A tryptophan on one of the target's helices is the most distinctive residue of this binding site, offering a broad aromatic face and a ring NH that can donate a hydrogen bond. The target is a Roadblock/LC7 family protein from TACK group archaea, and the binder is a helical minibinder of 77 residues. All structures and binding changes here are computed, not measured in the laboratory.

Target sequence: MSVTQNVNENEEKLLNMILGEIPSSRVAIICDHEGNILWNSIRDNTTSYLTVDETKESLKRSIESWEKRDVLSEKIGKGKYAIVAYDKIKRITVPLPNNHLLFVSLEGEEFGNIQNIMTIVNWVEENMPL

Starting binder: MEEILESFSDSTLRFLLLLLKRARSSSDFYNAIRFFASLAGLSDGDFSDLASFARSLAKNPSAFIDRIEDILRRRER

The predicted pose of the binder on its target:
């Protein structure tokens, strides 16, 4: 396992904690600022709705959107997360301090999963520097 | 014993709550505390204090959760 110096053990732990502690989580990915997948964890027996190429393109779109959102940070503060909800899944993205992007695919209708993801992310950032 | 909870940051208390609220049994509850202590790198003494406080509330595990939520509510004022 030789990847860029930007990928570390704590990012893998973050993904494992998300899948382990959030039952509705289906897929968790960390990618770099160019959309290259660095870590990928998928819950067993999960239906794959998107191809690898579709996923990579979606990650690139999310990165571009976050770059635009960051323009507002001086006025309204740092962006925390973004959610796009489809009939079958919700897709949440979270910018990480190391200029990586966290992506989580969720099933179900509960909004509490967003708070739980951010609880894990905030704790990891404080206690397991990324 | 309750002093250990007061020493935790808001993010640490919220993470502990996340783990505790998934517990379905007394065993799950204690295992969540042990898992938390391992991840947080608590000293043996701090783990012992936290575990002892949790056990003192074993007849009413929701009281432990309520205490954590009370601390967080006080800090938000």
């Amino acid at each position: 396992m030789s990847v860029t110096q930007n990928v570390n053990e704590n990012e893998e732990k973050l993904l494992n904690m998300i899948l382990g502690e959030i039952p509705s989580s289906r897929v968790a990915i960390i990618c770099d600022h160019e959309g290259n997948i660095l870590w990928n964890s998928i819950r067993d027996n999960t239906t794959s709705y998107l191809t690898v190429d579709e996923t990579k393109e979606s990650l690139k779109r999310s990165i571009e959107s976050w770059e635009k959102r960051d323009v507002l940070s001086e006025k309204i503060g740092k962006g925390k997360y973004a959610i796009v909800a489809y009939d079958k899944i919700k897709r949440i993205t979270v910018p990480l301090p190391n200029n990586h992007l966290l992506f989580v695919s969720l099933e179900g209708e509960e909004f509490g999963n967003i708070q739980n993801i951010m609880t894990i992310v905030n704790w990891v950032e404080e206690n397991m520097p990324l | 014993m309750e002093e250990i909870l007061e020493s935790f940051s808001d993010s640490t208390l919220r993470f502990l709550l996340l783990l505790l609220k998934r517990a379905r049994s007394s065993s799950d509850f204690y295992n969540a505390i042990r898992f938390f202590a391992s991840l947080a790198g608590l000293s043996d003494g701090d783990f012992s204090d936290l575990a002892s406080f949790a056990r003192s509330l074993a007849k009413n595990p929701s009281a432990f959760i309520d205490r954590i939520e009370d601390i967080l509510r006080r800090r938000e004022r």

In helix 1 of the binder, Phe15 rests on target Met17 and Trp123, Leu18 on target Glu21, Asn116, Thr119 and Ile120, and Leu19 and Arg22 on target Glu21. Binder Ser9 and Ser11 hydrogen-bond to target Glu126, while Leu39 in binder helix 2 leans on target Trp123.

Every edit is to the binder. Each mutant is built on the reference, the best design so far, and its edits are kept only if it improves on that design.

## Mutant 1: position 15

Predicted affinity following p.Phe15Tyr turns out higher. The ring still lies against target Met17 and Trp123 and now also meets Ile120 and Glu21. Its added hydroxyl hydrogen-bonds to target Glu21, which probably outweighs the loss of that residue's salt bridge with binder Arg22 and its packing with Leu18. This mutant becomes the reference.

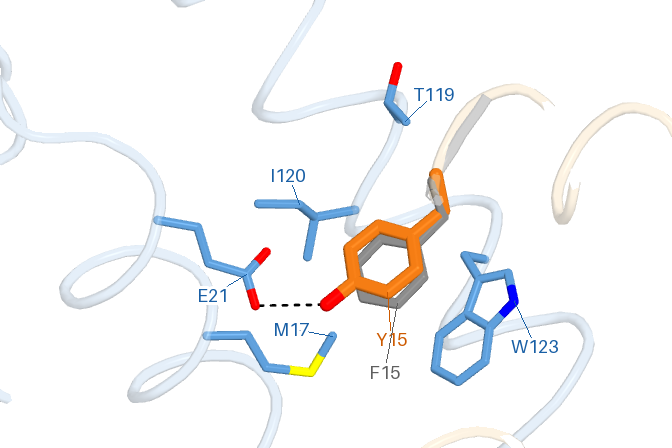
The p.Phe15Tyr edit beside target Met17, Glu21 and Trp123, with the old side chain gray, the new one orange and target residues blue. Here and below, any dashes link polar atoms that lie close in one sampled model; the text counts only contacts that most of the models share.

## Mutant 2: positions 15, 18 and 39

With p.Tyr15Met/p.Leu18Tyr/p.Leu39Phe in place, modelled binding is far weaker than for the reference. No reliable complex emerges. Methionine lacks the hydroxyl that reaches target Glu21, and two larger rings may crowd the interface, but the three effects cannot be separated.

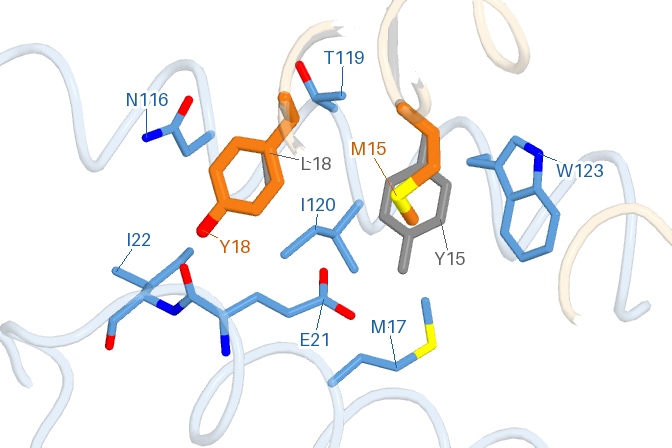
The p.Tyr15Met/p.Leu18Tyr edits, overlaid on the reference pose, near target Glu21, Ile120 and Trp123.

## Mutant 3: positions 22, 35 and 40

For p.Arg22Val/p.Phe35Gln/p.Ala40Leu, the prediction is much worse binding. The binder's placement becomes uncertain. Valine gives up arginine's reach and positive charge beside target Glu21, a plausible cost. Phe35 and Ala40 only graze target Glu21 and Trp123, respectively, in the reference.

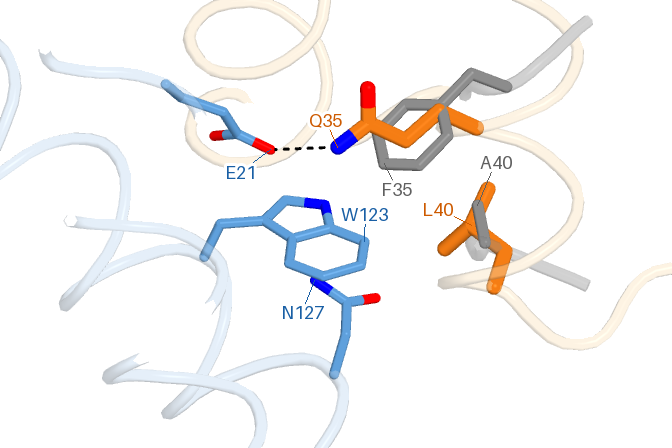
The p.Phe35Gln/p.Ala40Leu edits near target Glu21, Trp123 and Asn127.

## Mutant 4: positions 14, 22 and 39

Computed affinity following p.Arg14Lys/p.Arg22Ile/p.Leu39Ile is lower. Lys14 stays marginal to target Thr119, and Ile39 adds target Met17 to its Trp123 contact. Ile22, however, hardly reaches target Glu21, suggesting that a short hydrocarbon is a poor substitute for arginine here.

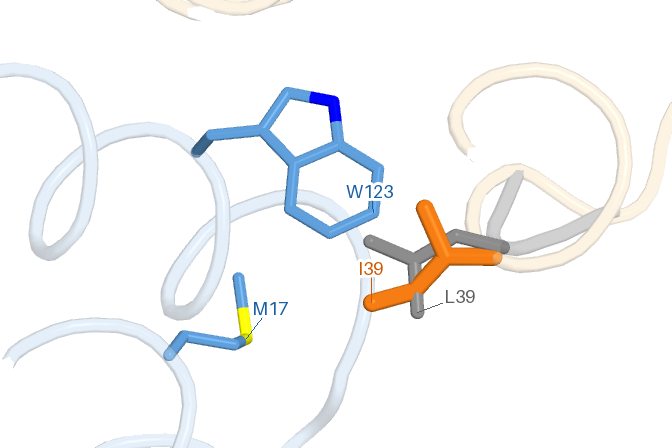
The p.Leu39Ile edit beside target Met17 and Trp123.

## Mutant 5: positions 12, 18 and 40

With p.Thr12Leu/p.Leu18Ala/p.Ala40Gly, binding is expected to be far weaker than for the reference. No dependable pose is found. Leucine cannot replace the hydrogen bond from Thr12 to target Trp123, alanine offers little surface to target Asn116, Thr119 and Ile120, and glycine may loosen helix 2.

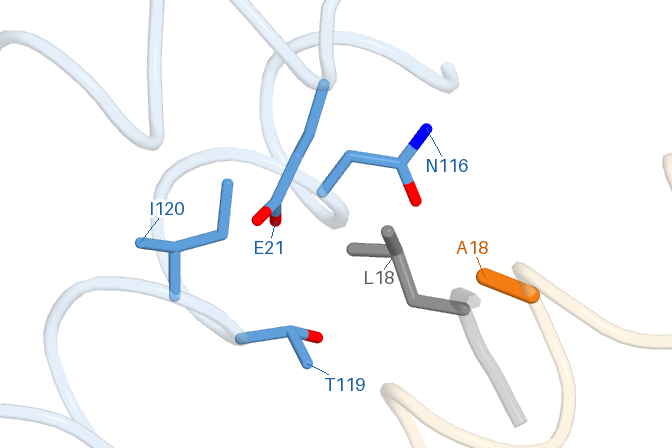
The p.Leu18Ala edit, overlaid on the reference pose, near target Asn116, Thr119 and Ile120.

## Mutant 6: positions 12, 20 and 35

In short, p.Thr12Asp/p.Leu20Val/p.Phe35Arg gives better predicted binding. Asp12 preserves the hydrogen bond to target Trp123, against which binder Ser11 now packs. Arg35 turns a glancing contact with target Glu21 into a salt bridge, while position 20 stays off the interface. The new charge pair is an attractive explanation, though it is not isolated. All three edits enter the reference.

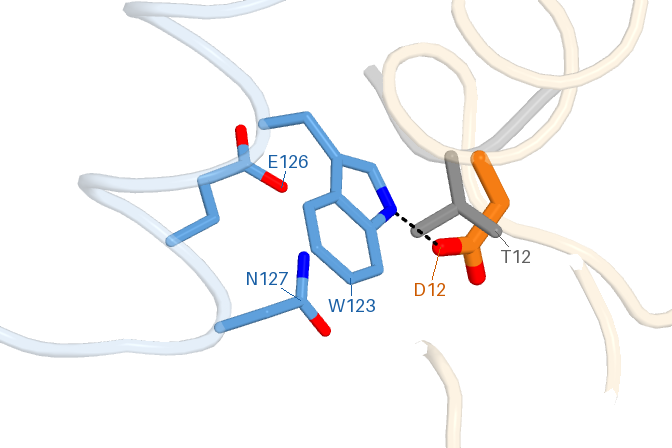
The p.Thr12Asp edit beside target Trp123, Glu126 and Asn127.

## Mutant 7: position 67

Predicted affinity following p.Arg67Val is essentially unchanged. Neither side chain at this helix 4 position makes steady contact with the target, so the reference keeps its arginine.

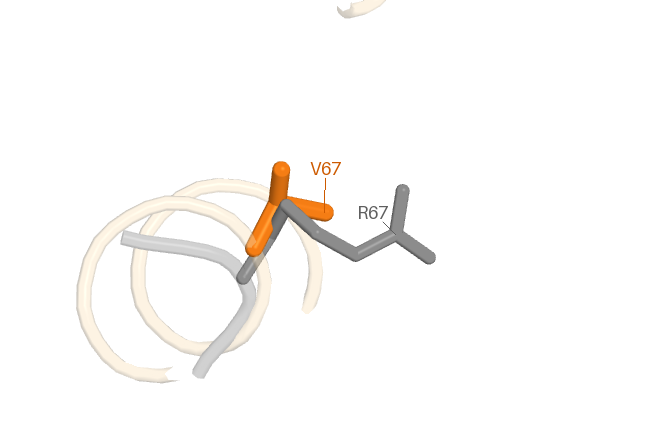
The p.Arg67Val edit, with no target residue close enough to draw.

## Mutant 8: positions 19, 39 and 41

With p.Leu19Met/p.Leu39Tyr/p.Gly41Asn in place, modelled binding is weaker than for the reference. Met19 packs on target Glu21 as leucine does, and Asn41, in a loop, has no steady target contact. Tyr39 keeps target Trp123, adds Met17 and hydrogen-bonds to Glu21. Binder Arg22 regains its salt bridge, but Tyr15 loses its hydrogen bond, so the tyrosines may be competing for one carboxylate.

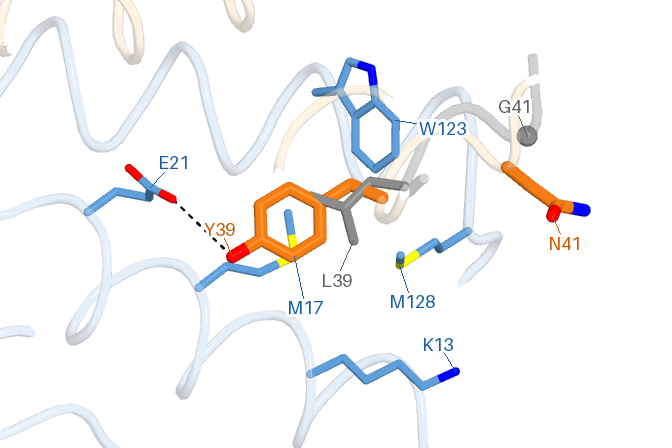
The p.Leu39Tyr/p.Gly41Asn edits near target Met17, Glu21 and Trp123.

## Mutant 9: positions 18, 19 and 39

The forecast for p.Leu18Ile/p.Leu19His/p.Leu39His is much worse binding. The complex cannot be modelled with confidence. Polar rings replace the leucines lying on target Glu21 and Trp123, and isoleucine reshapes the side chain facing target Ile120. Together they probably spoil the hydrophobic fit.

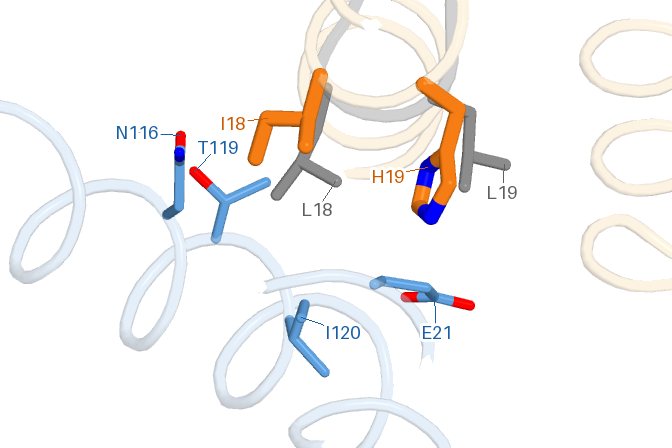
The p.Leu18Ile/p.Leu19His edits, overlaid on the reference pose, near target Glu21, Thr119 and Ile120.

## Mutant 10: position 39

Computed affinity following p.Leu39Tyr alone turns out far lower. Without a trustworthy pose, there are no new contacts to inspect. Tyrosine evidently suits this background less than the leucine on target Trp123, perhaps because binder Tyr15 already occupies the approach to target Glu21.

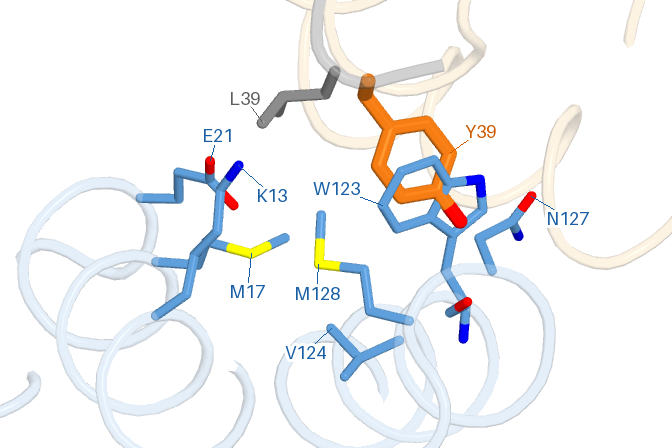
The p.Leu39Tyr edit, overlaid on the reference pose, near target Met17, Glu21 and Trp123.

## Mutant 11: positions 12, 15 and 39

With p.Asp12Val/p.Tyr15Met/p.Leu39Met, predicted binding is far weaker than for the reference. All three new residues touch target Trp123, but Val12 cannot hydrogen-bond to it. Met15 also loses target Met17, Thr119 and Glu21, hydrogen bond included. A restored salt bridge from binder Arg22 apparently cannot compensate.

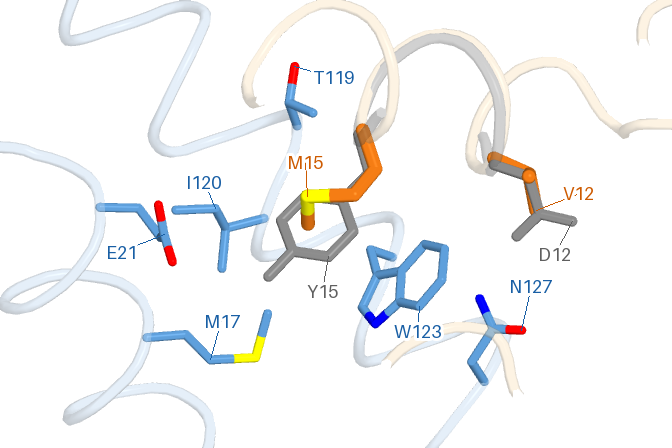
The p.Asp12Val/p.Tyr15Met edits near target Met17, Glu21, Ile120 and Trp123.

## Mutant 12: position 46

For p.Asp46Glu, the prediction is no real change in binding. The edit lengthens an acidic side chain in helix 3 that has no lasting target contact in either form, and it is not kept.

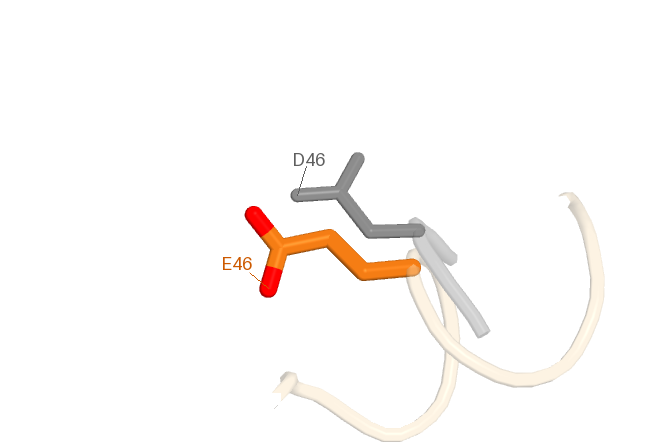
The p.Asp46Glu edit, with no target residue near enough to show.

## Mutant 13: positions 18, 22 and 35

Modelled affinity following p.Leu18Asn/p.Arg22Glu/p.Arg35Asn is far lower. No convincing pose remains. Target Glu21 loses both neighbouring arginines and is offered a like charge instead, while a polar amide replaces the leucine on target Ile120. Any of these changes could contribute.

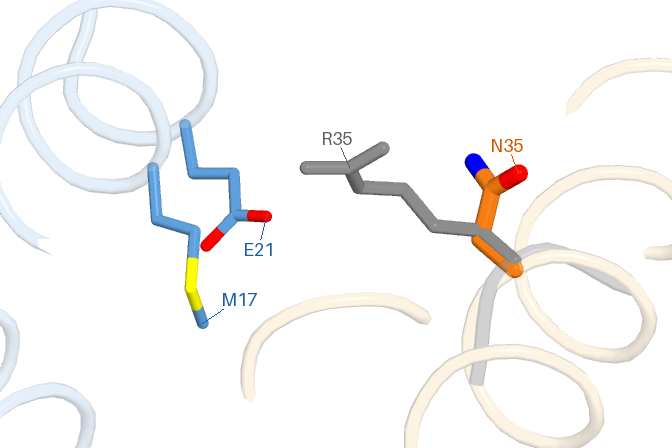
The p.Arg35Asn edit, overlaid on the reference pose, near target Met17 and Glu21.

## Mutant 14: positions 12, 15 and 18

With p.Asp12Glu/p.Tyr15Leu/p.Leu18Met in place, binding is predicted to be weaker than for the reference. Met18 retains leucine's partners, but the longer Glu12 only brushes target Trp123 and Asn127. Leu15 packs on target Met17, Thr119 and Trp123 while giving up Ile120 and Glu21. Binder Arg22 gains a salt bridge, yet the hydrogen bonds from positions 12 and 15 are gone, which may explain the decline.

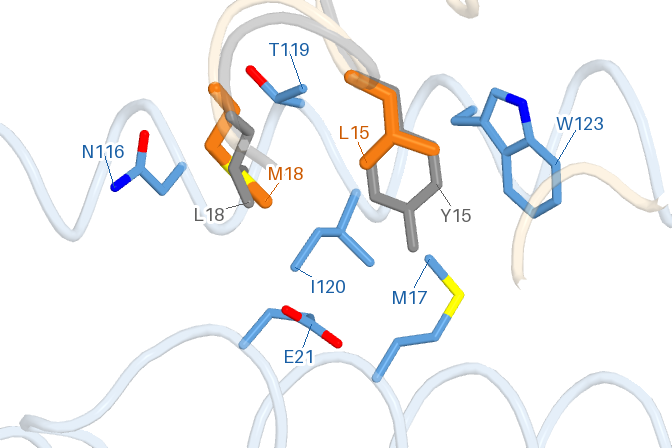
The p.Tyr15Leu/p.Leu18Met edits near target Met17, Glu21, Ile120 and Trp123.

## Mutant 15: positions 18, 19 and 22

In brief, p.Leu18Val/p.Leu19Val/p.Arg22Lys leaves expected binding about the same. Val18 holds target Asn116 and Thr119 but loses Ile120, and Val19 still meets target Glu21. Lys22 keeps the hydrogen bond to that glutamate's backbone, adds a salt bridge to it and touches target Pro23, while binder Tyr15 loses hold of Glu21. Gains and losses seem to cancel, and the reference stands.

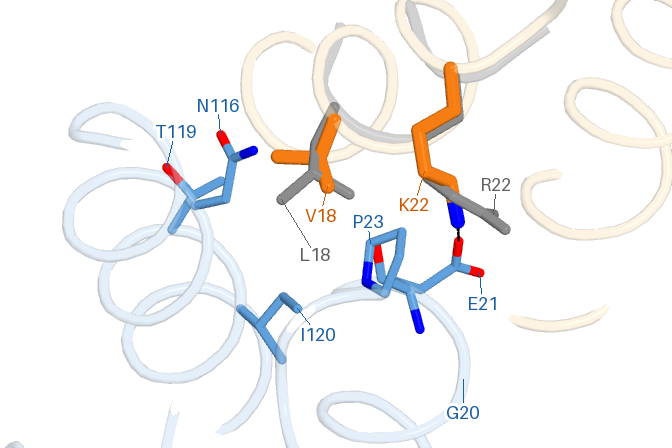
The p.Leu18Val/p.Arg22Lys edits near target Glu21, Pro23, Thr119 and Ile120.

## Mutant 16: position 14

Computed affinity following p.Arg14Tyr is about unchanged. Both residues merely skim target Thr119, so this rim position seems to contribute little, and arginine stays.

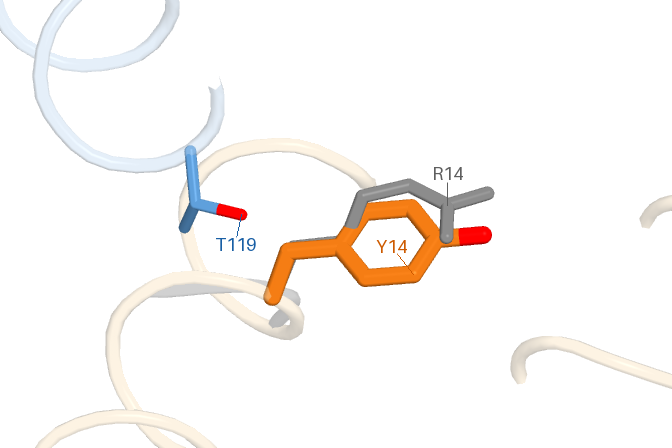
The p.Arg14Tyr edit beside target Thr119.

## Mutant 17: positions 18, 36 and 40

With p.Leu18Ala/p.Phe36Met/p.Ala40Val, modelled binding is far weaker than for the reference. Ala18 keeps only target Thr119, losing Asn116 and Ile120, while positions 36 and 40 remain at the fringe of target Trp123. New polar contacts from binder Ser11 and Arg22 do not rescue the mutant. Lost packing is a likely cause, although replacing Phe36 might also disturb the binder's fold.

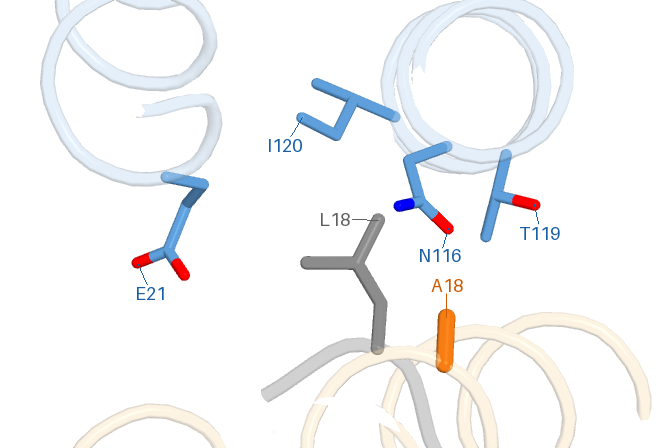
The p.Leu18Ala edit near target Asn116, Thr119 and Ile120.

## Mutant 18: positions 15, 22 and 40

The prediction for p.Tyr15Phe/p.Arg22His/p.Ala40Thr is much worse binding. Phe15 retains only target Met17 and Trp123, and His22 scarcely reaches target Glu21. Thr40 gains packing on target Trp123, but this probably counts for little against losing hydrogen bonds to both the side chain and backbone of target Glu21.

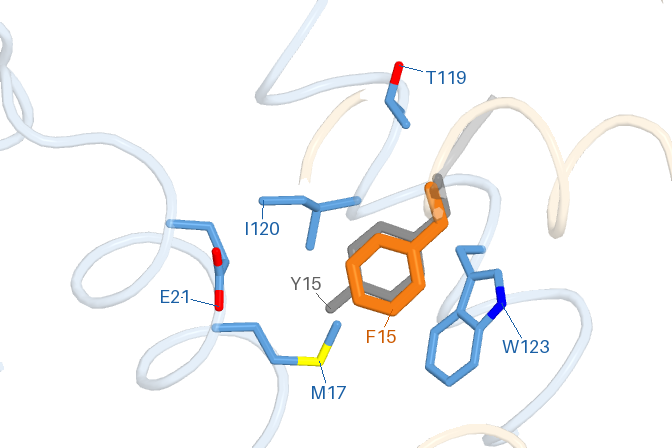
The p.Tyr15Phe edit near target Met17, Glu21, Ile120 and Trp123.

## Mutant 19: positions 15, 31 and 39

Predicted affinity following p.Tyr15Leu/p.Asn31Asp/p.Leu39Tyr turns out far higher. Leu15 confines itself to target Met17 and Trp123. Tyr39 leaves the tryptophan, packs on target Met17 and Glu21, hydrogen-bonds to Glu21 and makes a backbone hydrogen bond with target Lys13. Binder Arg22 regains its salt bridge, and Ser11 adds a hydrogen bond to target Asn127.

Mutants 8, 10 and 14 contain p.Leu39Tyr or p.Tyr15Leu without the other, and all are predicted to bind worse. The smaller Leu15 thus plausibly makes room for Tyr39 to take over at target Glu21. Position 31 makes no steady target contact before or after, but a contribution from Asp31 cannot be excluded. All three edits are kept.

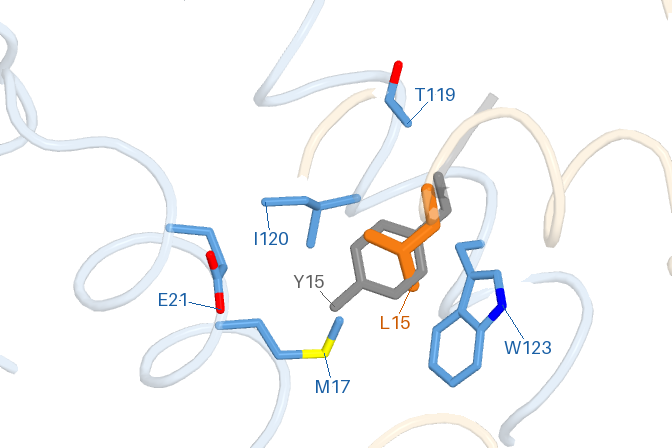
The p.Tyr15Leu edit near target Met17, Glu21 and Trp123.

## What the target wants

Mutant 19 is the best design overall, with a confidently modelled interface and far better predicted binding than the start. It carries p.Thr12Asp/p.Phe15Leu/p.Leu20Val/p.Asn31Asp/p.Phe35Arg/p.Leu39Tyr.

Final binder: MEEILESFSDSDLRLLLLLVKRARSSSDFYDAIRRFASYAGLSDGDFSDLASFARSLAKNPSAFIDRIEDILRRRER

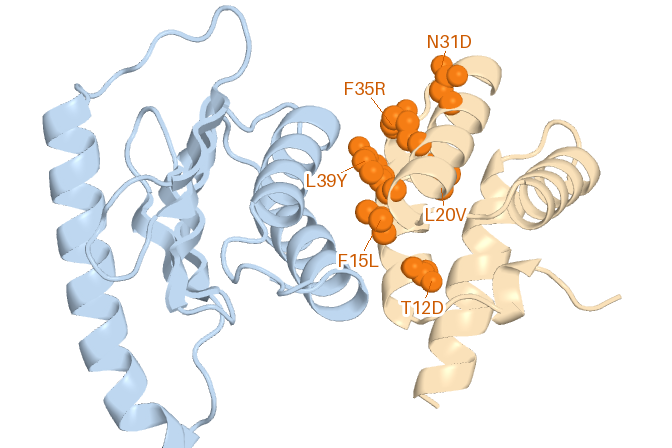
The final complex, with the target pale blue, the binder pale orange and side chains that differ from the start shown as orange spheres.

The predictions favor surrounding target Glu21 with positive side chains at binder positions 22 and 35, packing from Leu19, and a single tyrosine hydroxyl. The preferred arrangement puts that tyrosine at binder position 39, with leucine at 15 covering target Met17 and Trp123. Binder position 18 is best served by an aliphatic residue such as leucine that spans target Asn116, Thr119 and Ile120. Short polar side chains complete the interface, with binder Asp12 hydrogen-bonding to target Trp123 and Ser11 to target Glu126 and Asn127.

The predictions disfavor tyrosines at both 15 and 39. With the caution that these changes come in combinations, they also argue against alanine at 18, neutral or acidic residues at 22, and losing the hydrogen bond at 12. The edits tried at binder positions 14, 46 and 67 offer no computed gain.